The target is a bacterial radical SAM protein, or possibly one domain of it.

Target sequence: MRYIQSGMAVLFKPLKVKALPVHLILEPTTFCHLNCRMCKRAKYVTVPKHMAMDEFRTIFDQVKPLRLTLSGLGESLVNPALVDMIHYASRQGTVVSTTSSMALADIPMESLVKSGLKRLKVSLDAATPETYQEIRGLDLFGRVVDNIKAIVSMKQKTSTTGLHICLQVVIQSKNISQLSQIVELAADIGVNDVSFRLVGLAGIEEKRDELVAGLTPVVVVCQMKRARDTAGRLGMKTNLANLLTGTPWDVSCDKKYQNIRHCSFPWFSMYITVDGEVKPCCMFSYIDAGLGNLLQEDIHTVWNNSKYQQFRQILRQGKYPDARCQECVPERIFSLAGVFRRIGNRRRRIC

Starting minibinder: MKKVKVRLSLKEVEALKDKNKFFKFMKDVVEGLEEENYLDAFLALSDAWKEGKDQSPEEYAEFLEDAFDSLDIEFDLGESGTKMSITVKDDEE

A model of the two together, with the target as the first chain:
């Protein structure tokens, strides 16, 4: 089983990995019509491009991943081939996810719902039109909410039970006071869950004051707890309990709780840019560290080449392969301070 | 949908610091889940091992509990003499 071989690779972290990557993250386009404050597209994309369907098949057929994430710097739904890519992968048993703002005027709702898509991650970082415009750059909150309601309705109309619709919220200064309200909105719309993460500054460090001013650990923990309580009251599933586990969240970019040794990406996952370039993860999409190109080279040549082995070796040594890895904000936080607090509490209860 | 329950003693947690024993344990736990969750489970459990393997058994059990909680796996840290068990029930709700 390829999953079991990937589990072995993740645990043992060999320099050469026997199993091909089970997870492919593929950037279908770099076109987008939004000007999001936290988005790196404006800084790093000069000439937008779509990946053509034949380029997609060339890459996909080599890897045949078990999971496919169609996401990148652009708005995925702007690629006219996106639904066809989802359908092609889904028919081969691949679990397909995609990310979208849902801010487009003409979304092919029925085709998207019937494509075999398993997870739609909707970027909605605001509970009000004013905050949405401040974050996303356009006055499109009403359209986004209406589009999410429309796809939820289409899912019900077509009796599509396999599609999971999730709101993705990037926590930042402008929305920190609205986390509970976003949960309430999610419940009103009828999405399946809400996923939160802190804004990442890698590649946009000059925007620190704009994005994280006033986000102290106390403020962030307080607002996350309020949102978690709201979610519990409304029966809305979130990742907030996981984010609140352990030590206080630190958004000042003091990196003591971001631990590179948890990075397993080059053992199970591969990121592909719109040009077919292989990167170890999405944080490298605009950094020089290209590992190969699957429009020009065979996956068996690339997956265990000298560049991949060097990247894996640096991670095995507990070192950062790139300085920007220090800015990585993991979805899962482990810390010894949190463990010590729980051990102290456990000792008191045992007695 | 499947529900997985894991029960360990601290003696067994200590034994699971060994990478090969942990891989066998991890594989058995993960195979009790729906296949769509296998990757996330391998990632969470591997992280728990990485953080906990050099700590006390009590600290390691905390890392395992965090990973199990994130995967909706029921975890019970039993008394001395408790035998390891991995139980899978199919819940049709």
């Amino acid at each position: 089983m390829r999953y079991i071989q990937s589990g072995m690779a993740v645990l043992f972290k060999p320099l050469k990995v026997k199993a091909l990557p089970v997870h492919l993250i593929l950037e279908p386009t770099t076109f987008c019509h939004l000007n999001c404050r936290m988005c790196k597209r404006a800084k790093y994309v000069t000439v937008p491009k779509h990946m053509a369907m034949d380029e997609f098949r060339t890459i996909f057929d080599q890897v045949k991943p078990l999971r496919l994430t169609l996401s990148g710097l652009g708005e995925s739904l702007v690629n006219p081939a996106l639904v066809d890519m989802i359908h092609y992968a889904s028919r081969q048993g691949t679990v397909v996810s995609t990310t979208s703002s849902m801010a487009l005027a003409d979304i092919p709702m029925e085709s998207l719902v019937k494509s075999g898509l398993k997870r739609l991650k909707v970027s909605l970082d605001a509970a009000t039109p004013e905050t949405y415009q401040e974050i996303r750059g356009l006055d499109l909150f009403g359209r986004v909410v209406d589009n999410i309601k429309a796809i939820v309705s289409m899912k019900q109309k077509t009796s599509t039970t396999g599609l999971h619709i999730c709101l993705q919220v990037v926590i930042q200064s402008k929305n920190i006071s609205q986390l509970s309200q976003i949960v309430e909105l999610a419940a009103d719309i009828g999405v399946n869950d809400v996923s939160f993460r802190l804004v990442g500054l890698a590649g946009i460090e000059e925007k620190r004051d704009e994005l994280v001013a006033g986000l102290t650990p106390v403020v962030v923990v307080c607002q996350m707890k309020r949102a978690r309580d709201t979610a519990g009251r409304l029966g809305m599933k979130t990742n907030l309990a996981n984010l609140l586990t352990g030590t206080p969240w630190d958004v000042s970019c003091d990196k003591k709780y971001q631990n590179i040794r948890h990075c397993s990406f080059p053992w199970f996952s591969m990121y592909i840019t719109v040009d077919g370039e292989v990167k170890p993860c999405c944080m490298f999409s605009y950094i020089d560290a290209g590992l190969g190109n699957l429009l020009q080279e065979d996956i068996h040549t690339v997956w265990n080449n000298s560049k991949y082995q060097q990247f894996r070796q640096i991670l095995r040594q507990g070192k950062y392969p790139d300085a920007r890895c220090q800015e990585c904000v993991p979805e899962r936080i482990f810390s010894l301070a949190g463990v010590f607090r729980r051990i102290g509490n456990r000792r008191r209860r045992i007695c | 949908m499947k529900k997985v329950k894991v029960r360990l003693s601290l003696k067994e947690v200590e034994a699971l610091k060994d990478k090969n024993k942990f891989f066998k344990f991890m594989k058995d736990v993960v195979e009790g889940l729906e296949e769509e969750n296998y990757l996330d489970a391998f990632l969470a459990l591997s992280d728990a091992w990485k953080e906990g393997k050099d700590q006390s058994p009590e600290e390691y059990a905390e890392f395992l509990e965090d990973a199990f909680d994130s995967l909706d796996i029921e975890f019970d840290l039993g008394e001395s003499g408790t035998k390891m068990s991995i139980t899978v029930k199919d819940d049709e709700e």

All structures and binding outcomes here are computed predictions, not measurements.

## Variant 1

Here Y38V/E62D/F63T lowers predicted binding relative to the starting design. In the binder's helix 4, E62 forms salt bridges with target R342 and R346, while F63 lies against target F334, L336 and V339. The shorter D62 and T63 keep none of these contacts, and the binder shifts. V38 still meets target Y3, so helix 4 is the likelier source of the loss.

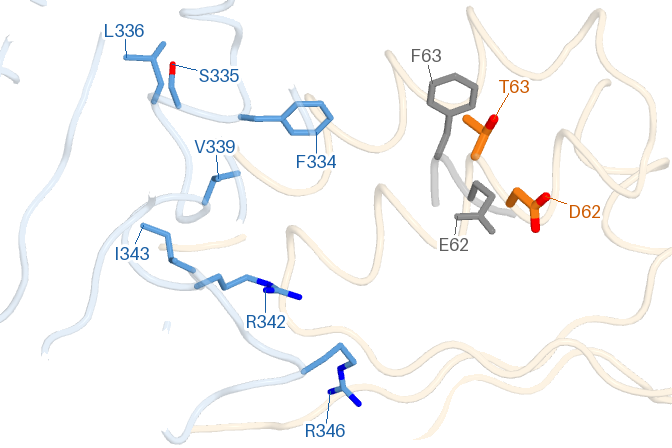
E62D and F63T near target F334, L336, V339, R342 and R346, with old side chains in gray, new ones in orange and target residues in blue. These views use one predicted model apiece and draw its polar contacts as dashes; some don't hold up in repeat predictions, and the text doesn't count them.

## Variant 2

In the E31R/Y38F variant, the modelled interaction is weakened. E31, in helix 2, rests against target I4, whereas R31 finds no lasting partner. In helix 3, F38 keeps the contact with target Y3 but lacks tyrosine's hydroxyl. Farther away, binder E62 loses target V339 and R342. Either substitution could be responsible.

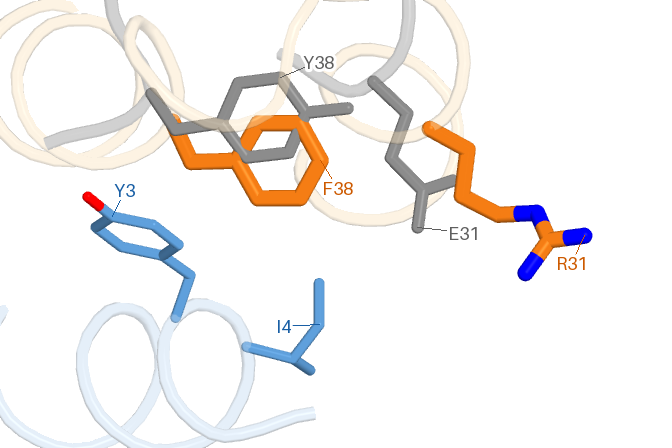
Y38F and E31R beside target Y3 and I4.

## Variant 3

In silico, the affinity of E35L/D40Q/F42M declines sharply relative to the current lead, still the starting design. All three positions lie in helix 3, where E35 touches target Y3, D40 pairs with target R67, and F42 covers target Y3, I4 and G7. The variant cannot be placed reliably on the target. Losing both a charge pair and a flat ring suited to the surface over a glycine is a plausible cause.

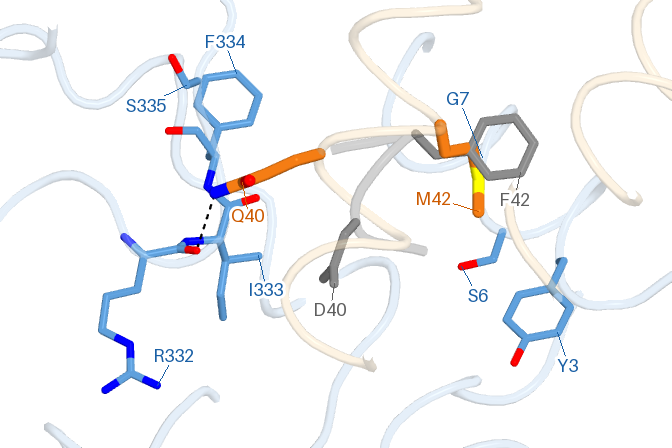
F42M and D40Q, shown with target Y3, G7, R332 and F334.

## Variant 4

Here M26I/A44S/E62W greatly lowers predicted binding. In helix 2, branched I26 loses the contact that the longer, flexible methionine makes with target L11. W62 reaches target I343 but gives up the salt bridges to target R342 and R346. Binder position 44 only grazes the target before and after, so the other two substitutions seem more likely to matter.

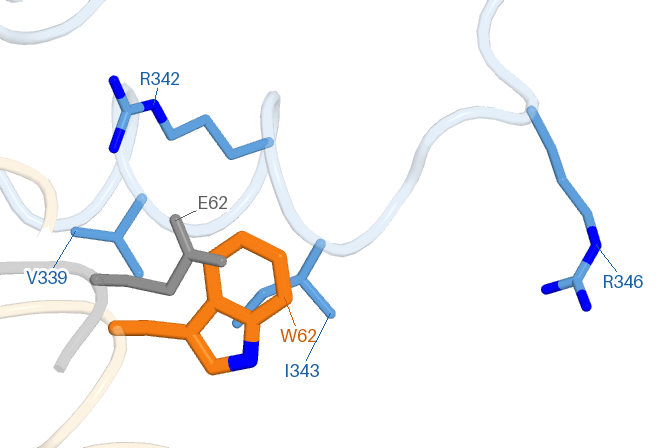
E62W among target V339, R342, I343 and R346.

## Variant 5

With F42Y/E51Q/L77Q, the computed interaction is much weakened. E51, in helix 3, hydrogen-bonds to target N259 and H262 and pairs with target R261, but neutral Q51 merely brushes H262. Y42 keeps phenylalanine's partners while bringing a hydroxyl to a largely nonpolar patch. Binder position 77, in strand 2, is off the interface, though replacing its leucine with a polar residue might unsettle the fold.

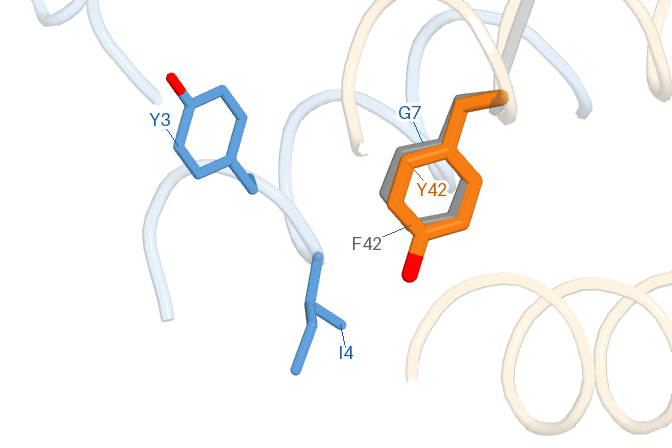
F42Y against target Y3, I4 and G7.

## Variant 6

In silico, the affinity of K50R/S85E improves over the starting design, making this the current lead. K50, in helix 3, leans on target R261. R50 instead hydrogen-bonds to the backbone of target L11 and lies against target K13 and H262. These gains apparently outweigh the nearby positive charge of K13 and losses elsewhere, including the salt bridge from binder E62 to target R342. E85, in strand 3, has no stable target contact, which points to R50 without proving it responsible.

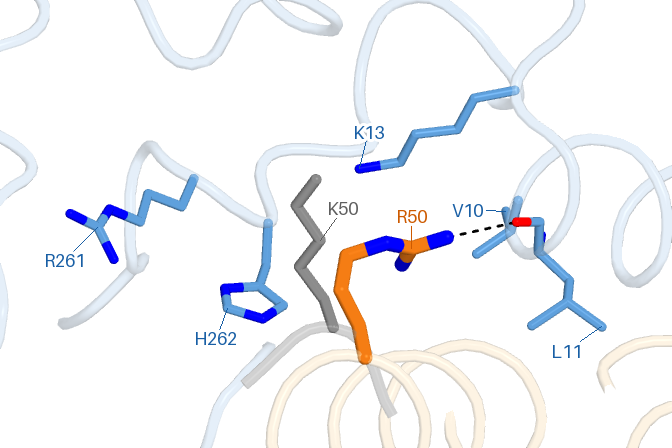
K50R with target L11, K13, R261 and H262.

## Variant 7

Here E36Y/L43W lowers predicted binding far below the current lead's. In helix 3, L43 nestles against target V10 and F268, while E36 only skims target R67. No dependable bound structure emerges for the variant. Tryptophan may be too bulky for the leucine's site, although a cost from Y36 cannot be excluded.

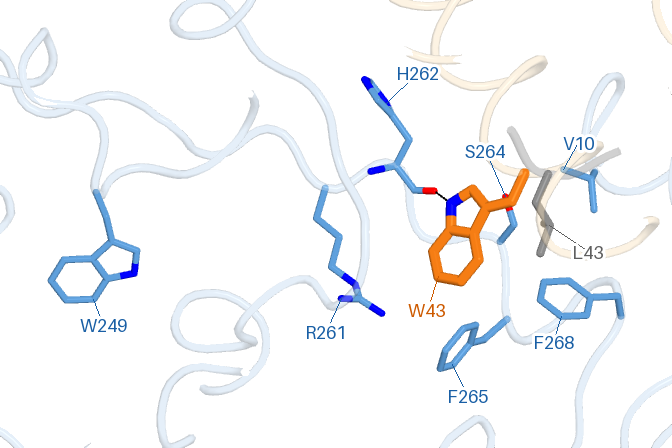
L43W near target V10, W249, H262 and F268.

## Variant 8

In the R50Y/S70E/E74K variant, the modelled interaction is strengthened, and it becomes the current lead, with E85 retained. Y50 keeps the backbone hydrogen bond to target L11 and the contacts with target K13 and H262. It also adds packing against L11 and removes the positive charge beside K13, both plausible benefits.

The binder shifts, and its S46 gains a hydrogen bond to the backbone of target V10, while its D47 and E51 lose contacts with target H262. E70, in helix 4, now touches target F334, and K74, in strand 2, stays off the interface. The three contributions cannot be separated.

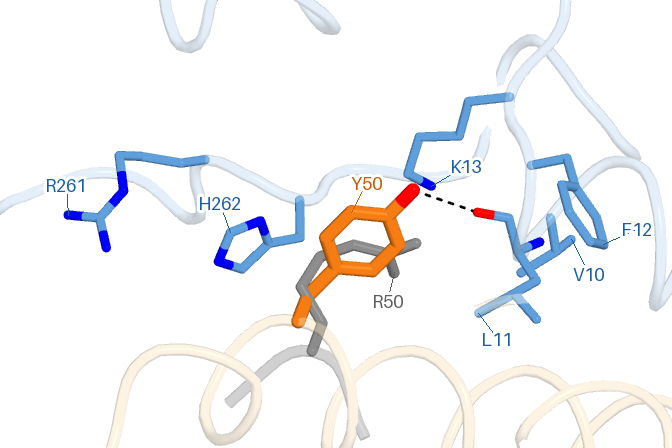
R50Y with target V10, L11, K13 and H262.

## Variant 9

The computed affinity of K19I/F42Y/E51N declines relative to the current lead. I19, in helix 2, still meets target L11 and F12, Y42 still covers target Y3, I4 and G7, and N51 gains a hydrogen bond to target H262. The binder shifts and its E31 leaves target I4, but the contacts offer no clear explanation. F42Y also appears in variant 5, suggesting that its hydroxyl is unwelcome.

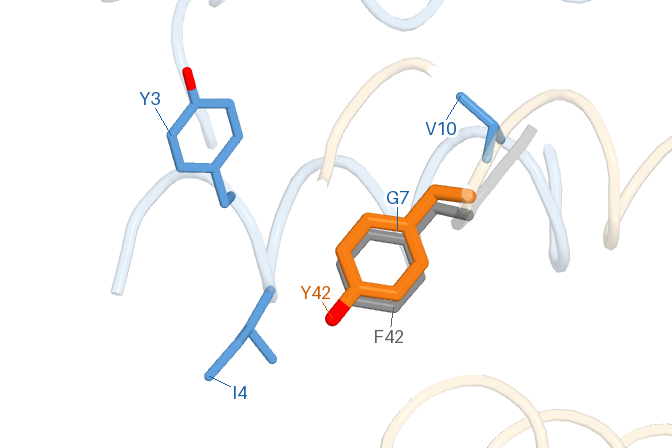
F42Y beside target Y3, I4, G7 and V10.

## Variant 10

Here F22M/E65K/K83R keeps predicted binding steady and is not carried forward. M22, in helix 2, takes over phenylalanine's contact with target L11, so a flexible nonpolar side chain seems sufficient. Binder positions 65 and 83 have no lasting target partner before or after. Elsewhere, binder E51 regains hydrogen bonds to target N259 and H262, while E31 loses target I4.

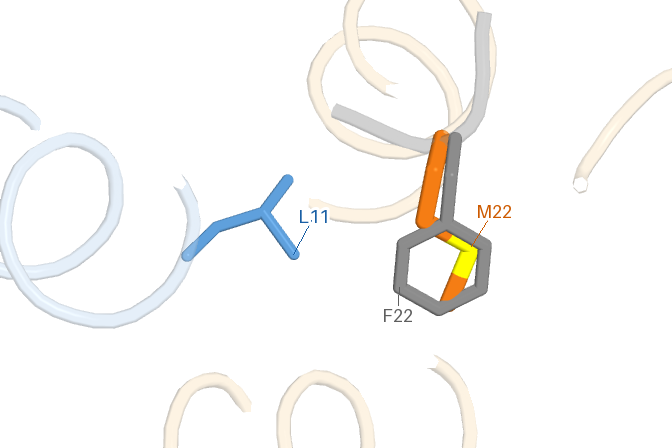
F22M next to target L11.

## Variant 11

With Y38F/E65M/E70I, the modelled interaction is weakened. The binder shifts, and I70 gives up glutamate's contact with target F334, only grazing target N242. M65 remains off the interface, and F38 still meets target Y3. Y38F is shared with variant 2, which hints that the hydroxyl helps, though the contacts do not show how.

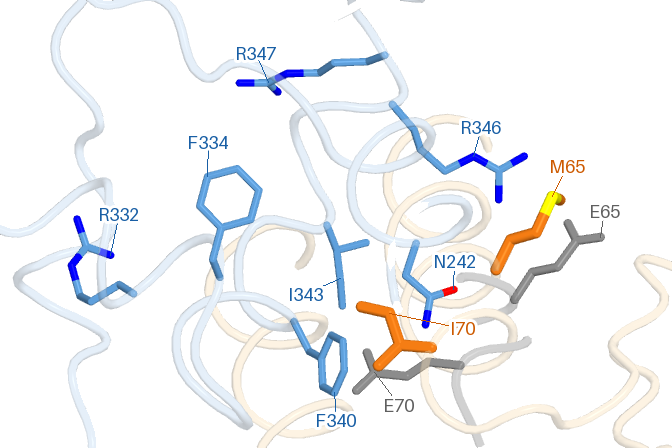
E70I and E65M with target N242, F334, I343 and R346.

## Variant 12

In silico, the affinity of A44H/F63K/E70I is on par with the current lead, which stays unchanged. The binder shifts and loses A44's backbone hydrogen bond to target R332, F63's contact with target R342 and E70's with target F334. None of the new residues finds a stable partner, so these contacts appear dispensable in this lead. The result also makes E70I a less convincing explanation for variant 11.

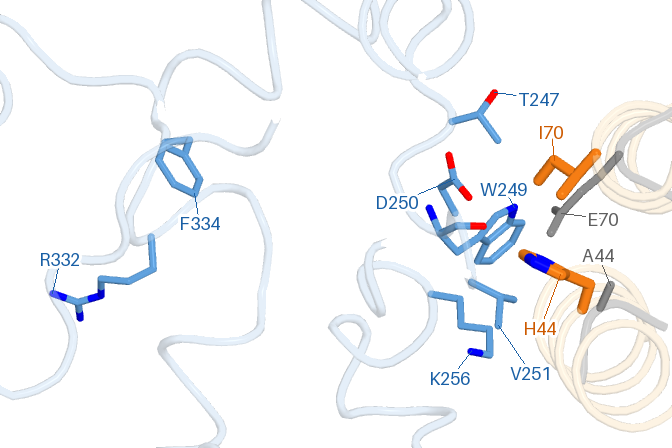
E70I and A44H with target W249, R332 and F334.

## Variant 13

Here K19W/A67M lowers predicted binding sharply. K19 lies along target L11 and F12, whereas A67, in helix 4, has no regular target contact. The variant's placement is too uncertain to assign contacts. Tryptophan might crowd the L11 patch, or methionine might disturb the packing of the binder's own helices.

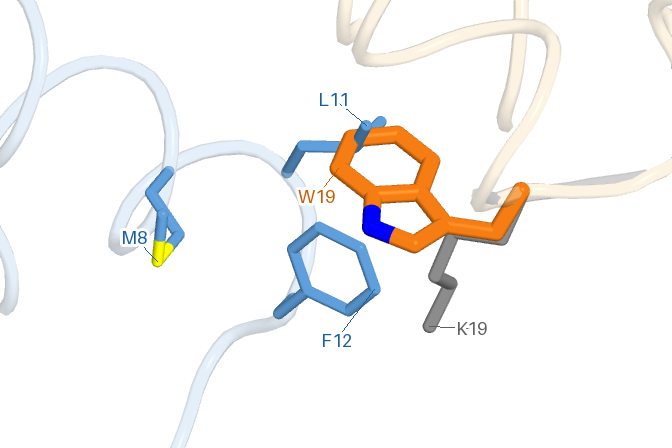
K19W, laid onto the earlier design's pose, beside target M8, L11 and F12.

## The final design and what the target favors

The best design is variant 8, which carries K50Y/S70E/E74K/S85E relative to the start. It is predicted to bind far better than the starting design, with a confidently modelled interface.

Final sequence: MKKVKVRLSLKEVEALKDKNKFFKFMKDVVEGLEEENYLDAFLALSDAWYEGKDQSPEEYAEFLEDAFDELDIKFDLGESGTKMEITVKDDEE

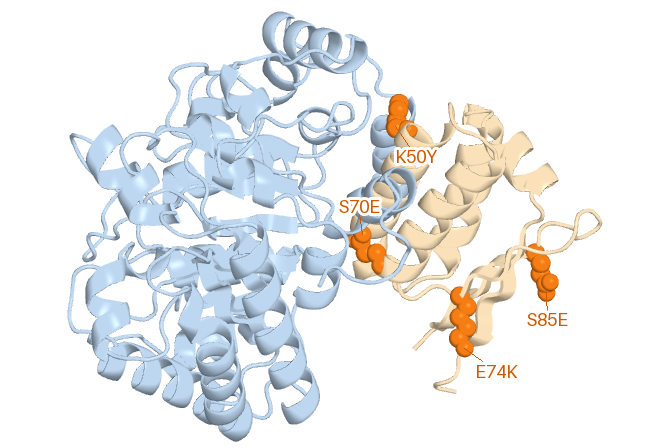
The whole final complex, with the target in pale blue, the binder in pale orange and side chains that differ from the start as orange spheres.

The predictions favor a largely nonpolar face on binder helices 2 and 3, set against the target helix running from Y3 to F12. Binder F22, F23, M26 and W49 gather around target L11, with methionine apparently tolerated at 22. Binder Y38 and F42 cover target Y3, and L39 and L43 reach target F268. Binder position 50 does best with tyrosine, which bonds to the target backbone without placing a positive charge beside target K13.

Acidic residues complement the target's arginines, with binder D40, D47 and D66 pairing with R67, R332 and R341 respectively. The helix 4 contacts at binder positions 63 and 70 look more negotiable in the final design.

The predictions argue against tryptophan at binder positions 19, 43 and 62, against neutralizing D40, and against replacing M26, Y38 or F42, even conservatively. Each of these cautions is an inference, since every such substitution comes in combination with others.